# Substitutions in an antibody Fv directed at a bacterial mRNA interferase

The target is a bacterial mRNA interferase: MELNRGDIVIVNLYPKKGDEVGKIRPAVIISGNDENSILDTVILLPFSTDLLDDMFPYRLRIEKRDNLKENSDILINQIRTLSKTRIKEKIAKLSNEEYDLVIQALCKNFQ

The starting Fv, numbered sequentially along each chain, is: VH: QVQLVQSGAEVKKPGSSVKVSCKASGYTSEYTSYSWVRQAPGQGLEWIGGINTVTLRRNYNAKFQGRVTITVDKSTTTAYMELSSLRSEDTAVYFCARANGERFILGMDVWGQGTTVTVSS VL: DIQMTQSPSSLSASVGDRVTITCKASQSIRNYLAWYQQKPGKAPKFLIYAASNLASGVPDRFSGSGSGTDFTLTISSLQPEDFATYFCQQLPRTPYTFGQGTKLEIK

Predicted starting complex, target first:
Amino acid sequence: MELNRGDIVIVNLYPKKGDEVGKIRPAVIISGNDENSILDTVILLPFSTDLLDDMFPYRLRIEKRDNLKENSDILINQIRTLSKTRIKEKIAKLSNEEYDLVIQALCKNFQ
Amino acid sequence: QVQLVQSGAEVKKPGSSVKVSCKASGYTSEYTSYSWVRQAPGQGLEWIGGINTVTLRRNYNAKFQGRVTITVDKSTTTAYMELSSLRSEDTAVYFCARANGERFILGMDVWGQGTTVTVSS
Amino acid sequence: DIQMTQSPSSLSASVGDRVTITCKASQSIRNYLAWYQQKPGKAPKFLIYAASNLASGVPDRFSGSGSGTDFTLTISSLQPEDFATYFCQQLPRTPYTFGQGTKLEIK
Repeated sequence: MELNRGDIVIVNLYPKKGDEVGKIRPAVIISGNDENSILDTVILLPFSTDLLDDMFPYRLRIEKRDNLKENSDILINQIRTLSKTRIKEKIAKLSNEEYDLVIQALCKNFQ
Repeated sequence: QVQLVQSGAEVKKPGSSVKVSCKASGYTSEYTSYSWVRQAPGQGLEWIGGINTVTLRRNYNAKFQGRVTITVDKSTTTAYMELSSLRSEDTAVYFCARANGERFILGMDVWGQGTTVTVSS
Repeated sequence: DIQMTQSPSSLSASVGDRVTITCKASQSIRNYLAWYQQKPGKAPKFLIYAASNLASGVPDRFSGSGSGTDFTLTISSLQPEDFATYFCQQLPRTPYTFGQGTKLEIK
């Protein structure tokens, strides 16, 4: 399975530890395409359907699309590095504009 | 330090529109949300709607959906709220407020002075 | 919409008293609750965010607690300048509803 930045995938986040989000859920790949093709891992942000309004830059709302069946918030503060073996399937993709907002939000949160 | 300065009081007839401005002065974070809140005489606070200045996503209280438009002009750091089809029950003080993008603030931390809108026949 | 219910609607107290105001949400809002103070003819003033964190410049006689649905604002030793109406507000879900207010009168 080719994995590209901005791809929305179904990912296995079990086992859960502490206050981390867990279970099988959508996530967006934020690691670059060269890295994704070479390394055994990808870097991603999980989604939540427990929506909280106006939470940018901590969350970014994305509308349902393709095989993403529910409106979702991208959890900017829940960055994960995971084995590619945890990726079940691709279901959708961010627009370039949405990806840029995710990167902007991620960088803001380290400042 | 940020201050929000609103436009002056308005007296309006039923069926007309009002547009209230809210100018931010001082440093304003690029990750700012603005909200509009009103208070009828002797009554509590009612949230009207808001806008995020980065995503430009607007959220409105359904009570005002279709009658309210919230906009921002980033070049002048000014937010606007326009309320149309005015009725006498729209008589209130209208506040703008900032939801600051400082990392830990979930609330309306800076408020304008309020704009009195009186709707009378 | 999330309903926010404050208790009491009004109260009278003396300088030096400990005052407690409660706010109840119709569903869980975690700790995403703010408190505001409003004096007559003025805009609301930001007091507390995330249920328990004091806003900048707020005296430490003010404190907030609670999570889920039940929240309290406490003034540990009431001062003359604390005469005001107090509002709670939830913010994670639009519309960002306020409680009906609690009017605090100082004897």

Every statement about binding rests on a prediction, since structures and outcomes alike are computed rather than measured.

1. Swapping in heavy T55F is predicted to leave the Fv a weaker binder. In the parent, this CDR-H2 threonine rests against target Phe56, whereas the phenylalanine cannot be placed with confidence. The site may have too little room for a ring, but without a reliable structure that remains a guess. The threonine stays.

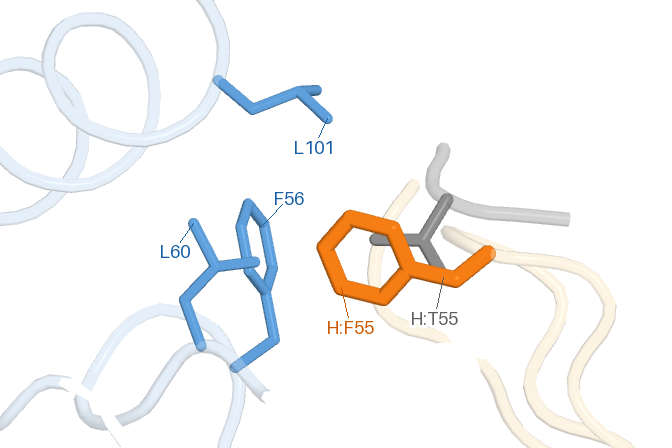
Heavy T55F, with the old side chain in gray, the new one in orange, and target Phe56, Leu60 and Leu101 in blue. Only one of the repeated predictions is pictured each time, with dashes for its possible hydrogen bonds; only those that persist from model to model count as bonds in the text.

2. In the heavy A99R variant, predicted recognition of the target is improved over the parent. Ala99, in CDR-H3, makes no lasting contact with the target. Arginine reaches target Asp54, forming a salt bridge with its carboxylate and a hydrogen bond to its backbone. The gain probably comes from giving a positive partner to an acid already hydrogen-bonded by the neutral heavy Ser33 and Asn52. This variant becomes the parent.

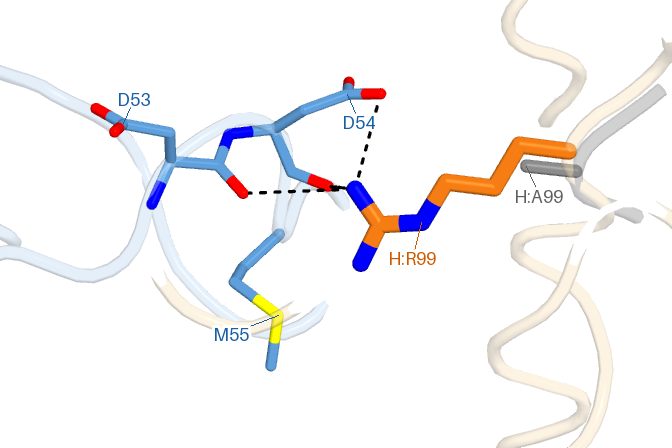
Heavy A99R beside target Asp53, Asp54 and Met55.

3. For light Y96F, the result is that modelled binding improves. Tyr96, in CDR-L3, hydrogen-bonds to the backbone of target Asp53. Phenylalanine, lacking the hydroxyl, gives up that bond and lies against target Asp53 and Asp54. New packing also appears between heavy Arg99 and target Asp54, heavy Leu106 and target Tyr58, and light Tyr32 and target Met55. Removing the hydroxyl may let the target loop settle more closely against both chains, which would more than repay the lost bond. The substitution is carried forward.

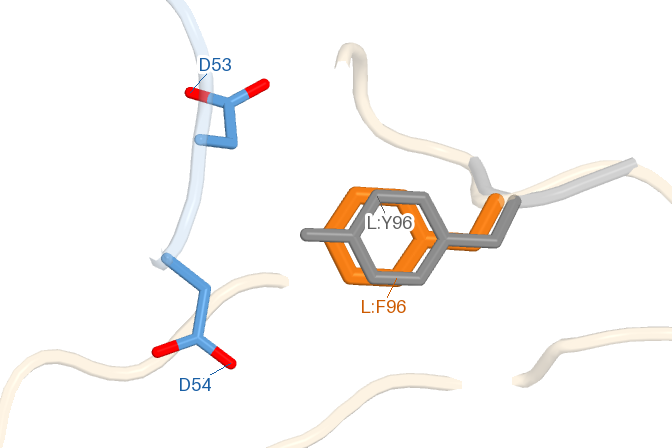
Light Y96F with target Asp53 and Asp54.

4. When it comes to heavy S33Y, predicted binding gets far worse. Ser33, in CDR-H1, hydrogen-bonds to target Asp54, while the much longer tyrosine bonds to the backbone of target Phe56 instead. Heavy Phe104 gains contact with target Met55, but heavy Asn52 loses its hydrogen bond to target Asp54, heavy Gly101 its backbone bond to target Tyr58, and heavy Glu102 its salt bridge to target Lys108. Such scattered losses suggest that the ring both deprives the aspartate of a partner and displaces the neighboring loops. The parent is retained.

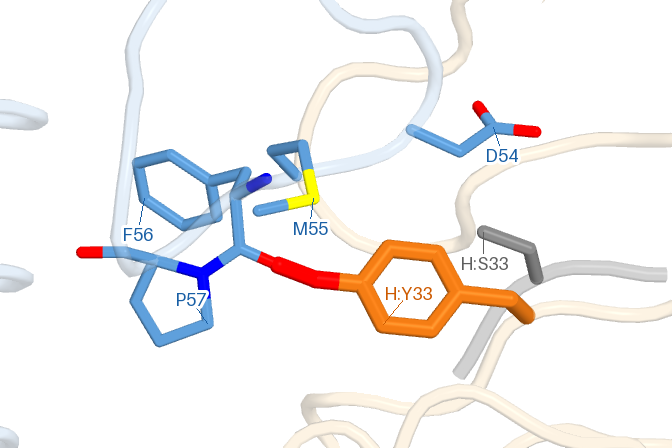
Heavy S33Y near target Asp54, Met55, Phe56 and Pro57.

5. Introducing heavy G101R is expected to leave the Fv about as good a binder as the parent. Gly101, in CDR-H3, bonds through its backbone to target Tyr58. Arginine keeps this bond, packs and forms a salt bridge with target Asp54, and hydrogen-bonds to the backbone of target Phe56. Heavy Arg99 also gains a bond to the backbone of target Asp53. However, heavy Leu106 parts from target Tyr58 and light Pro92 from target Leu52. The cost of fitting a long, flexible cation close to heavy Arg99 may cancel the gains. The substitution is not kept.

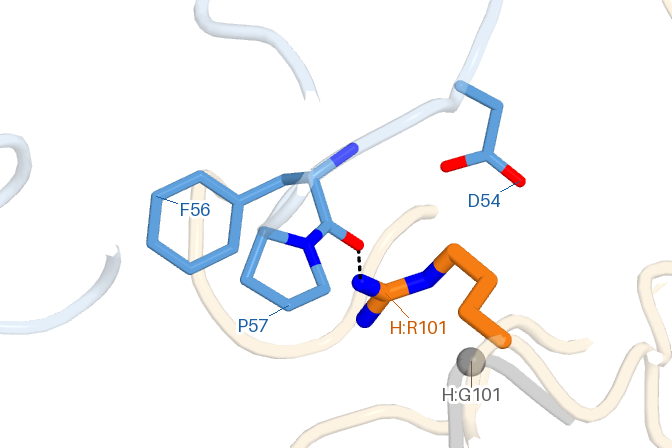
Heavy G101R with target Asp54, Phe56 and Pro57.

6. In the heavy Y31I variant, computed recognition is about equal to that of the parent. Tyr31, in CDR-H1, lies against target Phe56, Pro57 and Lys108 and hydrogen-bonds to target Gln104. Isoleucine preserves the packing but not the bond. Elsewhere, heavy Phe104 meets target Met55, target Asp54 loses its bond to heavy Asn52 and its packing with heavy Arg99, and heavy Gly101 releases target Tyr58. Nonpolar coverage seems to be the main job of position 31, though the contacts do not explain why the other losses cost so little. The tyrosine stays.

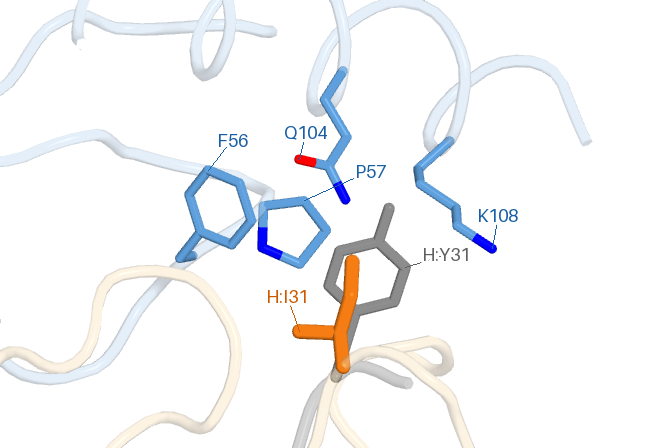
Heavy Y31I among target Phe56, Pro57, Gln104 and Lys108.

7. The prediction for heavy G101H is that binding improves. Histidine retains glycine's backbone bond to target Tyr58, packs against and hydrogen-bonds to target Asp54, and bonds to the backbone of target Phe56. Heavy Leu106 again loses contact with target Tyr58, but light Pro92 remains on target Leu52. Arginine makes similar contacts here without benefit, so the advantage plausibly lies in a compact ring that supplies hydrogen bonds with less crowding or charge repulsion. This variant becomes the parent.

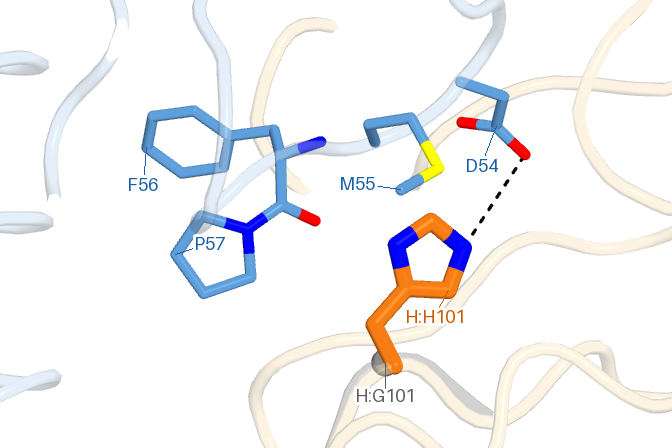
Heavy G101H beside target Asp54, Met55, Phe56 and Pro57.

8. With heavy T32V, modelled binding stays about where it was. Neither threonine nor the similarly shaped valine makes a persistent target contact from this CDR-H1 position. Nearby, heavy Glu30 gains a hydrogen bond to target Gln104, apparently of little value. The parent is unchanged.

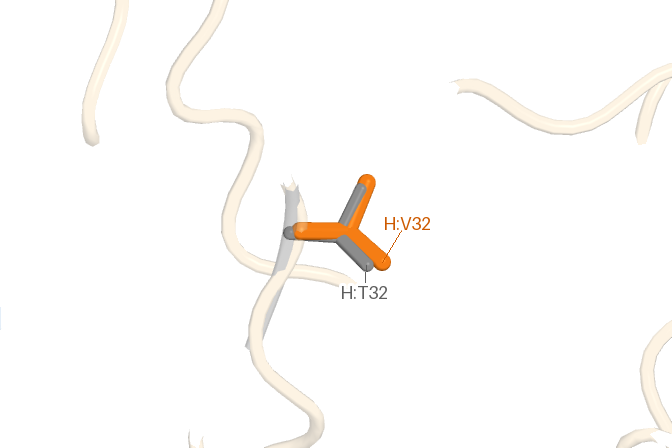
Heavy T32V, with no target residue near enough to be drawn.

9. Swapping in heavy F104L is predicted to give a roughly equal binder. Phe104, in CDR-H3, leans on target Tyr58 and hydrogen-bonds to it through its own backbone. Leucine does both as well, which suggests that an aromatic ring is not required. The parent keeps phenylalanine.

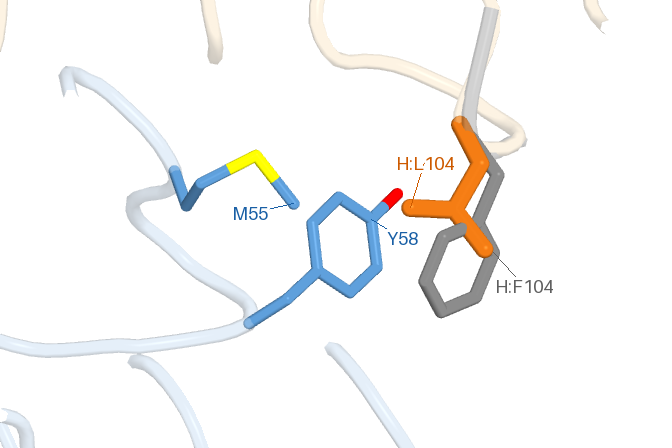
Heavy F104L with target Met55 and Tyr58.

10. In the light P92V variant, predicted recognition is much the same as in the parent. Pro92, in CDR-L3, touches target Leu52 and shares a backbone-to-backbone hydrogen bond with target Asp53. Valine reproduces both contacts, so the loop appears able to hold its shape without the proline ring. The substitution is not carried forward.

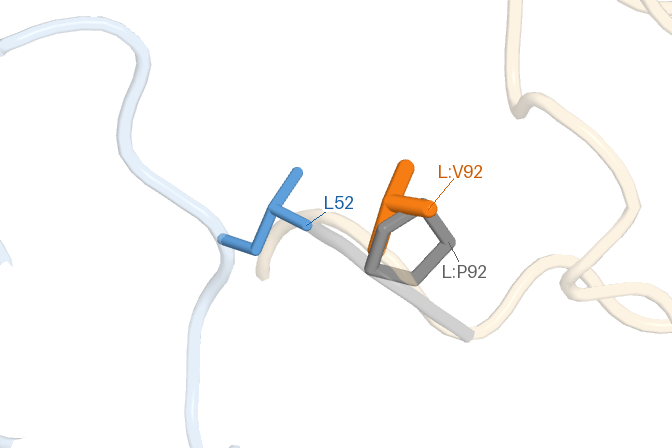
Light P92V next to target Leu52.

11. For heavy S33P, the finding is that computed binding deteriorates. Serine's hydrogen bond to target Asp54 disappears, and proline only grazes that residue. Heavy Asn52 also loses its bond to the aspartate, although heavy His101 gains one to the aspartate's backbone. Both a bulky and a compact replacement have now fared worse, which implies that the well-placed serine hydroxyl matters and that small size alone is not enough. The serine stays.

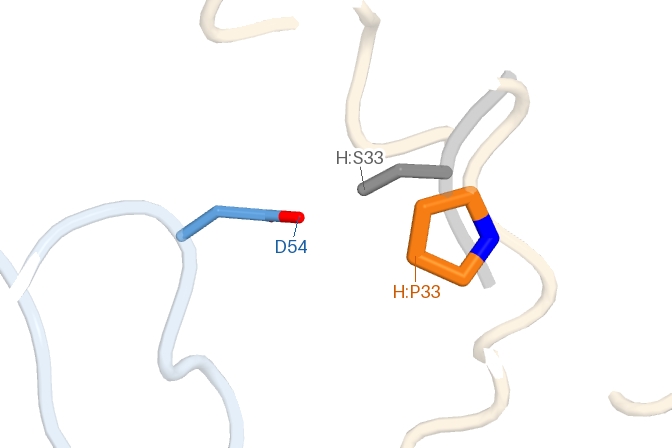
Heavy S33P beside target Asp54.

12. In the case of light L91Y, predicted binding remains near that of the parent. Leu91, in CDR-L3, has only a glancing contact with target Asp53, and the same is true of tyrosine. The ring and hydroxyl find no new partner on the target, which probably accounts for the lack of effect. The parent is retained.

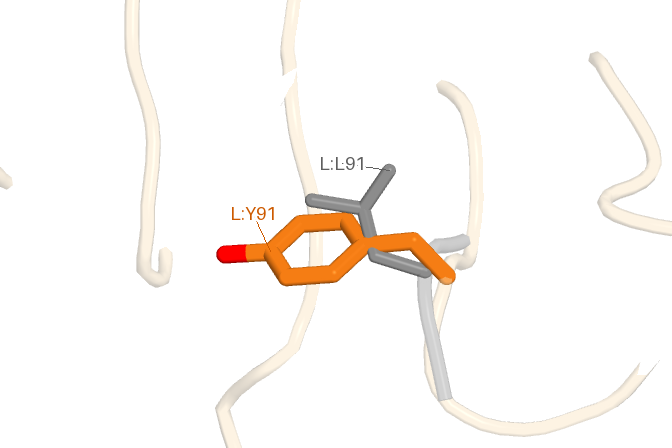
Light L91Y, with no target residue close enough to appear.

13. Introducing heavy F104G is expected to leave the Fv an about equally good binder. Removing the side chain ends its packing against target Tyr58, but the backbone hydrogen bond to that residue survives, and light Tyr32 gains contact with target Leu52. Either the ring contributes little or the new contact makes up for it. The substitution is not kept.

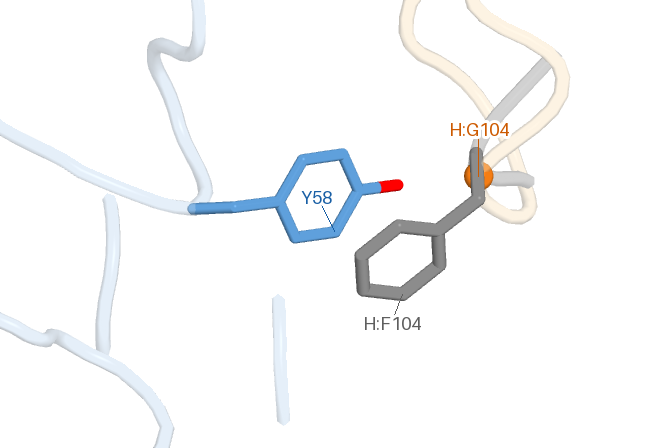
Heavy F104G with target Tyr58.

14. In the heavy F104W variant, modelled recognition is about level with the parent. Tryptophan, like phenylalanine, rests on target Tyr58 and keeps the backbone bond. Glycine, leucine, phenylalanine and tryptophan thus perform alike, and the simplest inference is that this position works mainly through the backbone they share. Phenylalanine remains.

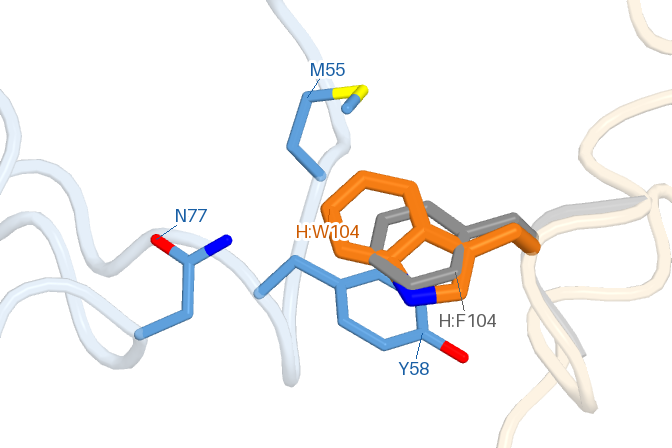
Heavy F104W near target Met55, Tyr58 and Asn77.

15. The prediction for heavy R57Y is that binding holds roughly steady. Arg57, in CDR-H2, forms a salt bridge with target Glu63 and lies against target Arg61, bringing two positive charges close together. Tyrosine exchanges these contacts for packing against target Leu60. Relief of the repulsion and the new nonpolar contact may together offset the lost salt bridge. The parent is unchanged.

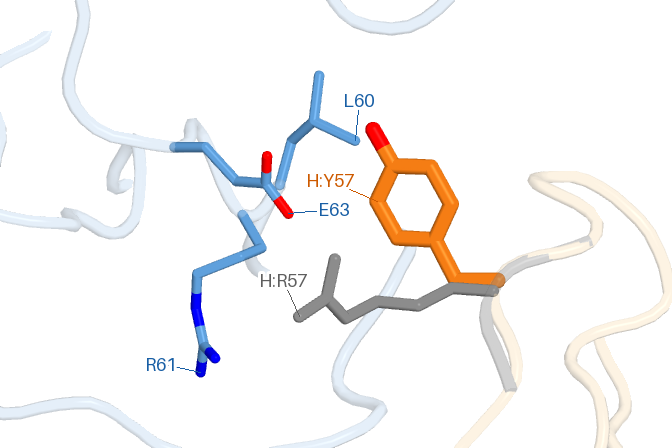
Heavy R57Y with target Leu60, Arg61 and Glu63.

The best design overall is variant 7, which combines heavy A99R, light Y96F and heavy G101H. It is predicted to bind far better than the starting Fv, and its interface is modelled with confidence.

Its sequence is: VH: QVQLVQSGAEVKKPGSSVKVSCKASGYTSEYTSYSWVRQAPGQGLEWIGGINTVTLRRNYNAKFQGRVTITVDKSTTTAYMELSSLRSEDTAVYFCARRNHERFILGMDVWGQGTTVTVSS VL: DIQMTQSPSSLSASVGDRVTITCKASQSIRNYLAWYQQKPGKAPKFLIYAASNLASGVPDRFSGSGSGTDFTLTISSLQPEDFATYFCQQLPRTPFTFGQGTKLEIK

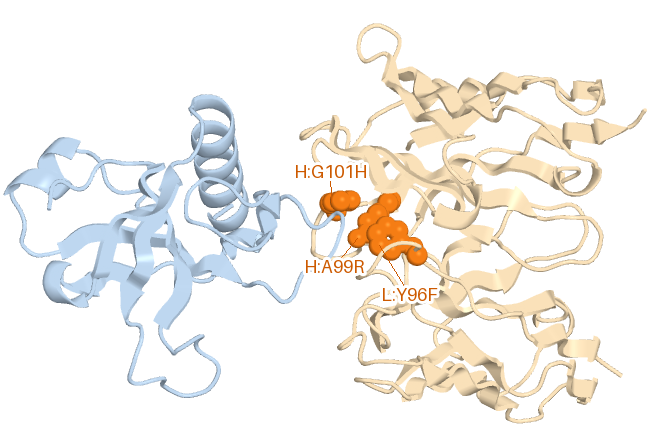
The final complex, with the target in pale blue, the Fv in pale orange, and the side chains introduced by heavy A99R, heavy G101H and light Y96F as orange spheres.

The predictions favor a binder that closely fits the target loop from Asp50 to Tyr58, and every improving substitution touches target Asp54. That acid is best served by arginine at heavy 99 for a salt bridge, histidine at heavy 101 for compact hydrogen bonding, and serine at heavy 33, supported by heavy Asn52. At light 96, phenylalanine packed against target Asp53 and Asp54 is preferred to a hydrogen-bonding tyrosine.

Around this center, the modelled interface uses light Arg30 and Arg93 to pair with target Asp50, light Thr94 to hold target Asp53, and heavy Glu102 to pair with target Lys108. Heavy Leu106 and light Tyr32 cover target Met55, and heavy Val54 rests on target Phe56. None of these binder positions is varied, so their individual worth is unknown. Heavy 31 appears to need only a side chain that covers target Phe56, Pro57 and Lys108, while heavy 104 and light 92 accept the replacements tried, all of which keep their backbone bonds. The changes at heavy 32, heavy 57 and light 91 make little predicted difference.

The predictions disfavor phenylalanine in place of heavy Thr55 and the loss of heavy Ser33, above all to a large ring. They also give no reward for a second arginine at target Asp54, which suggests that once its charge is paired, close fit counts for more than added charge.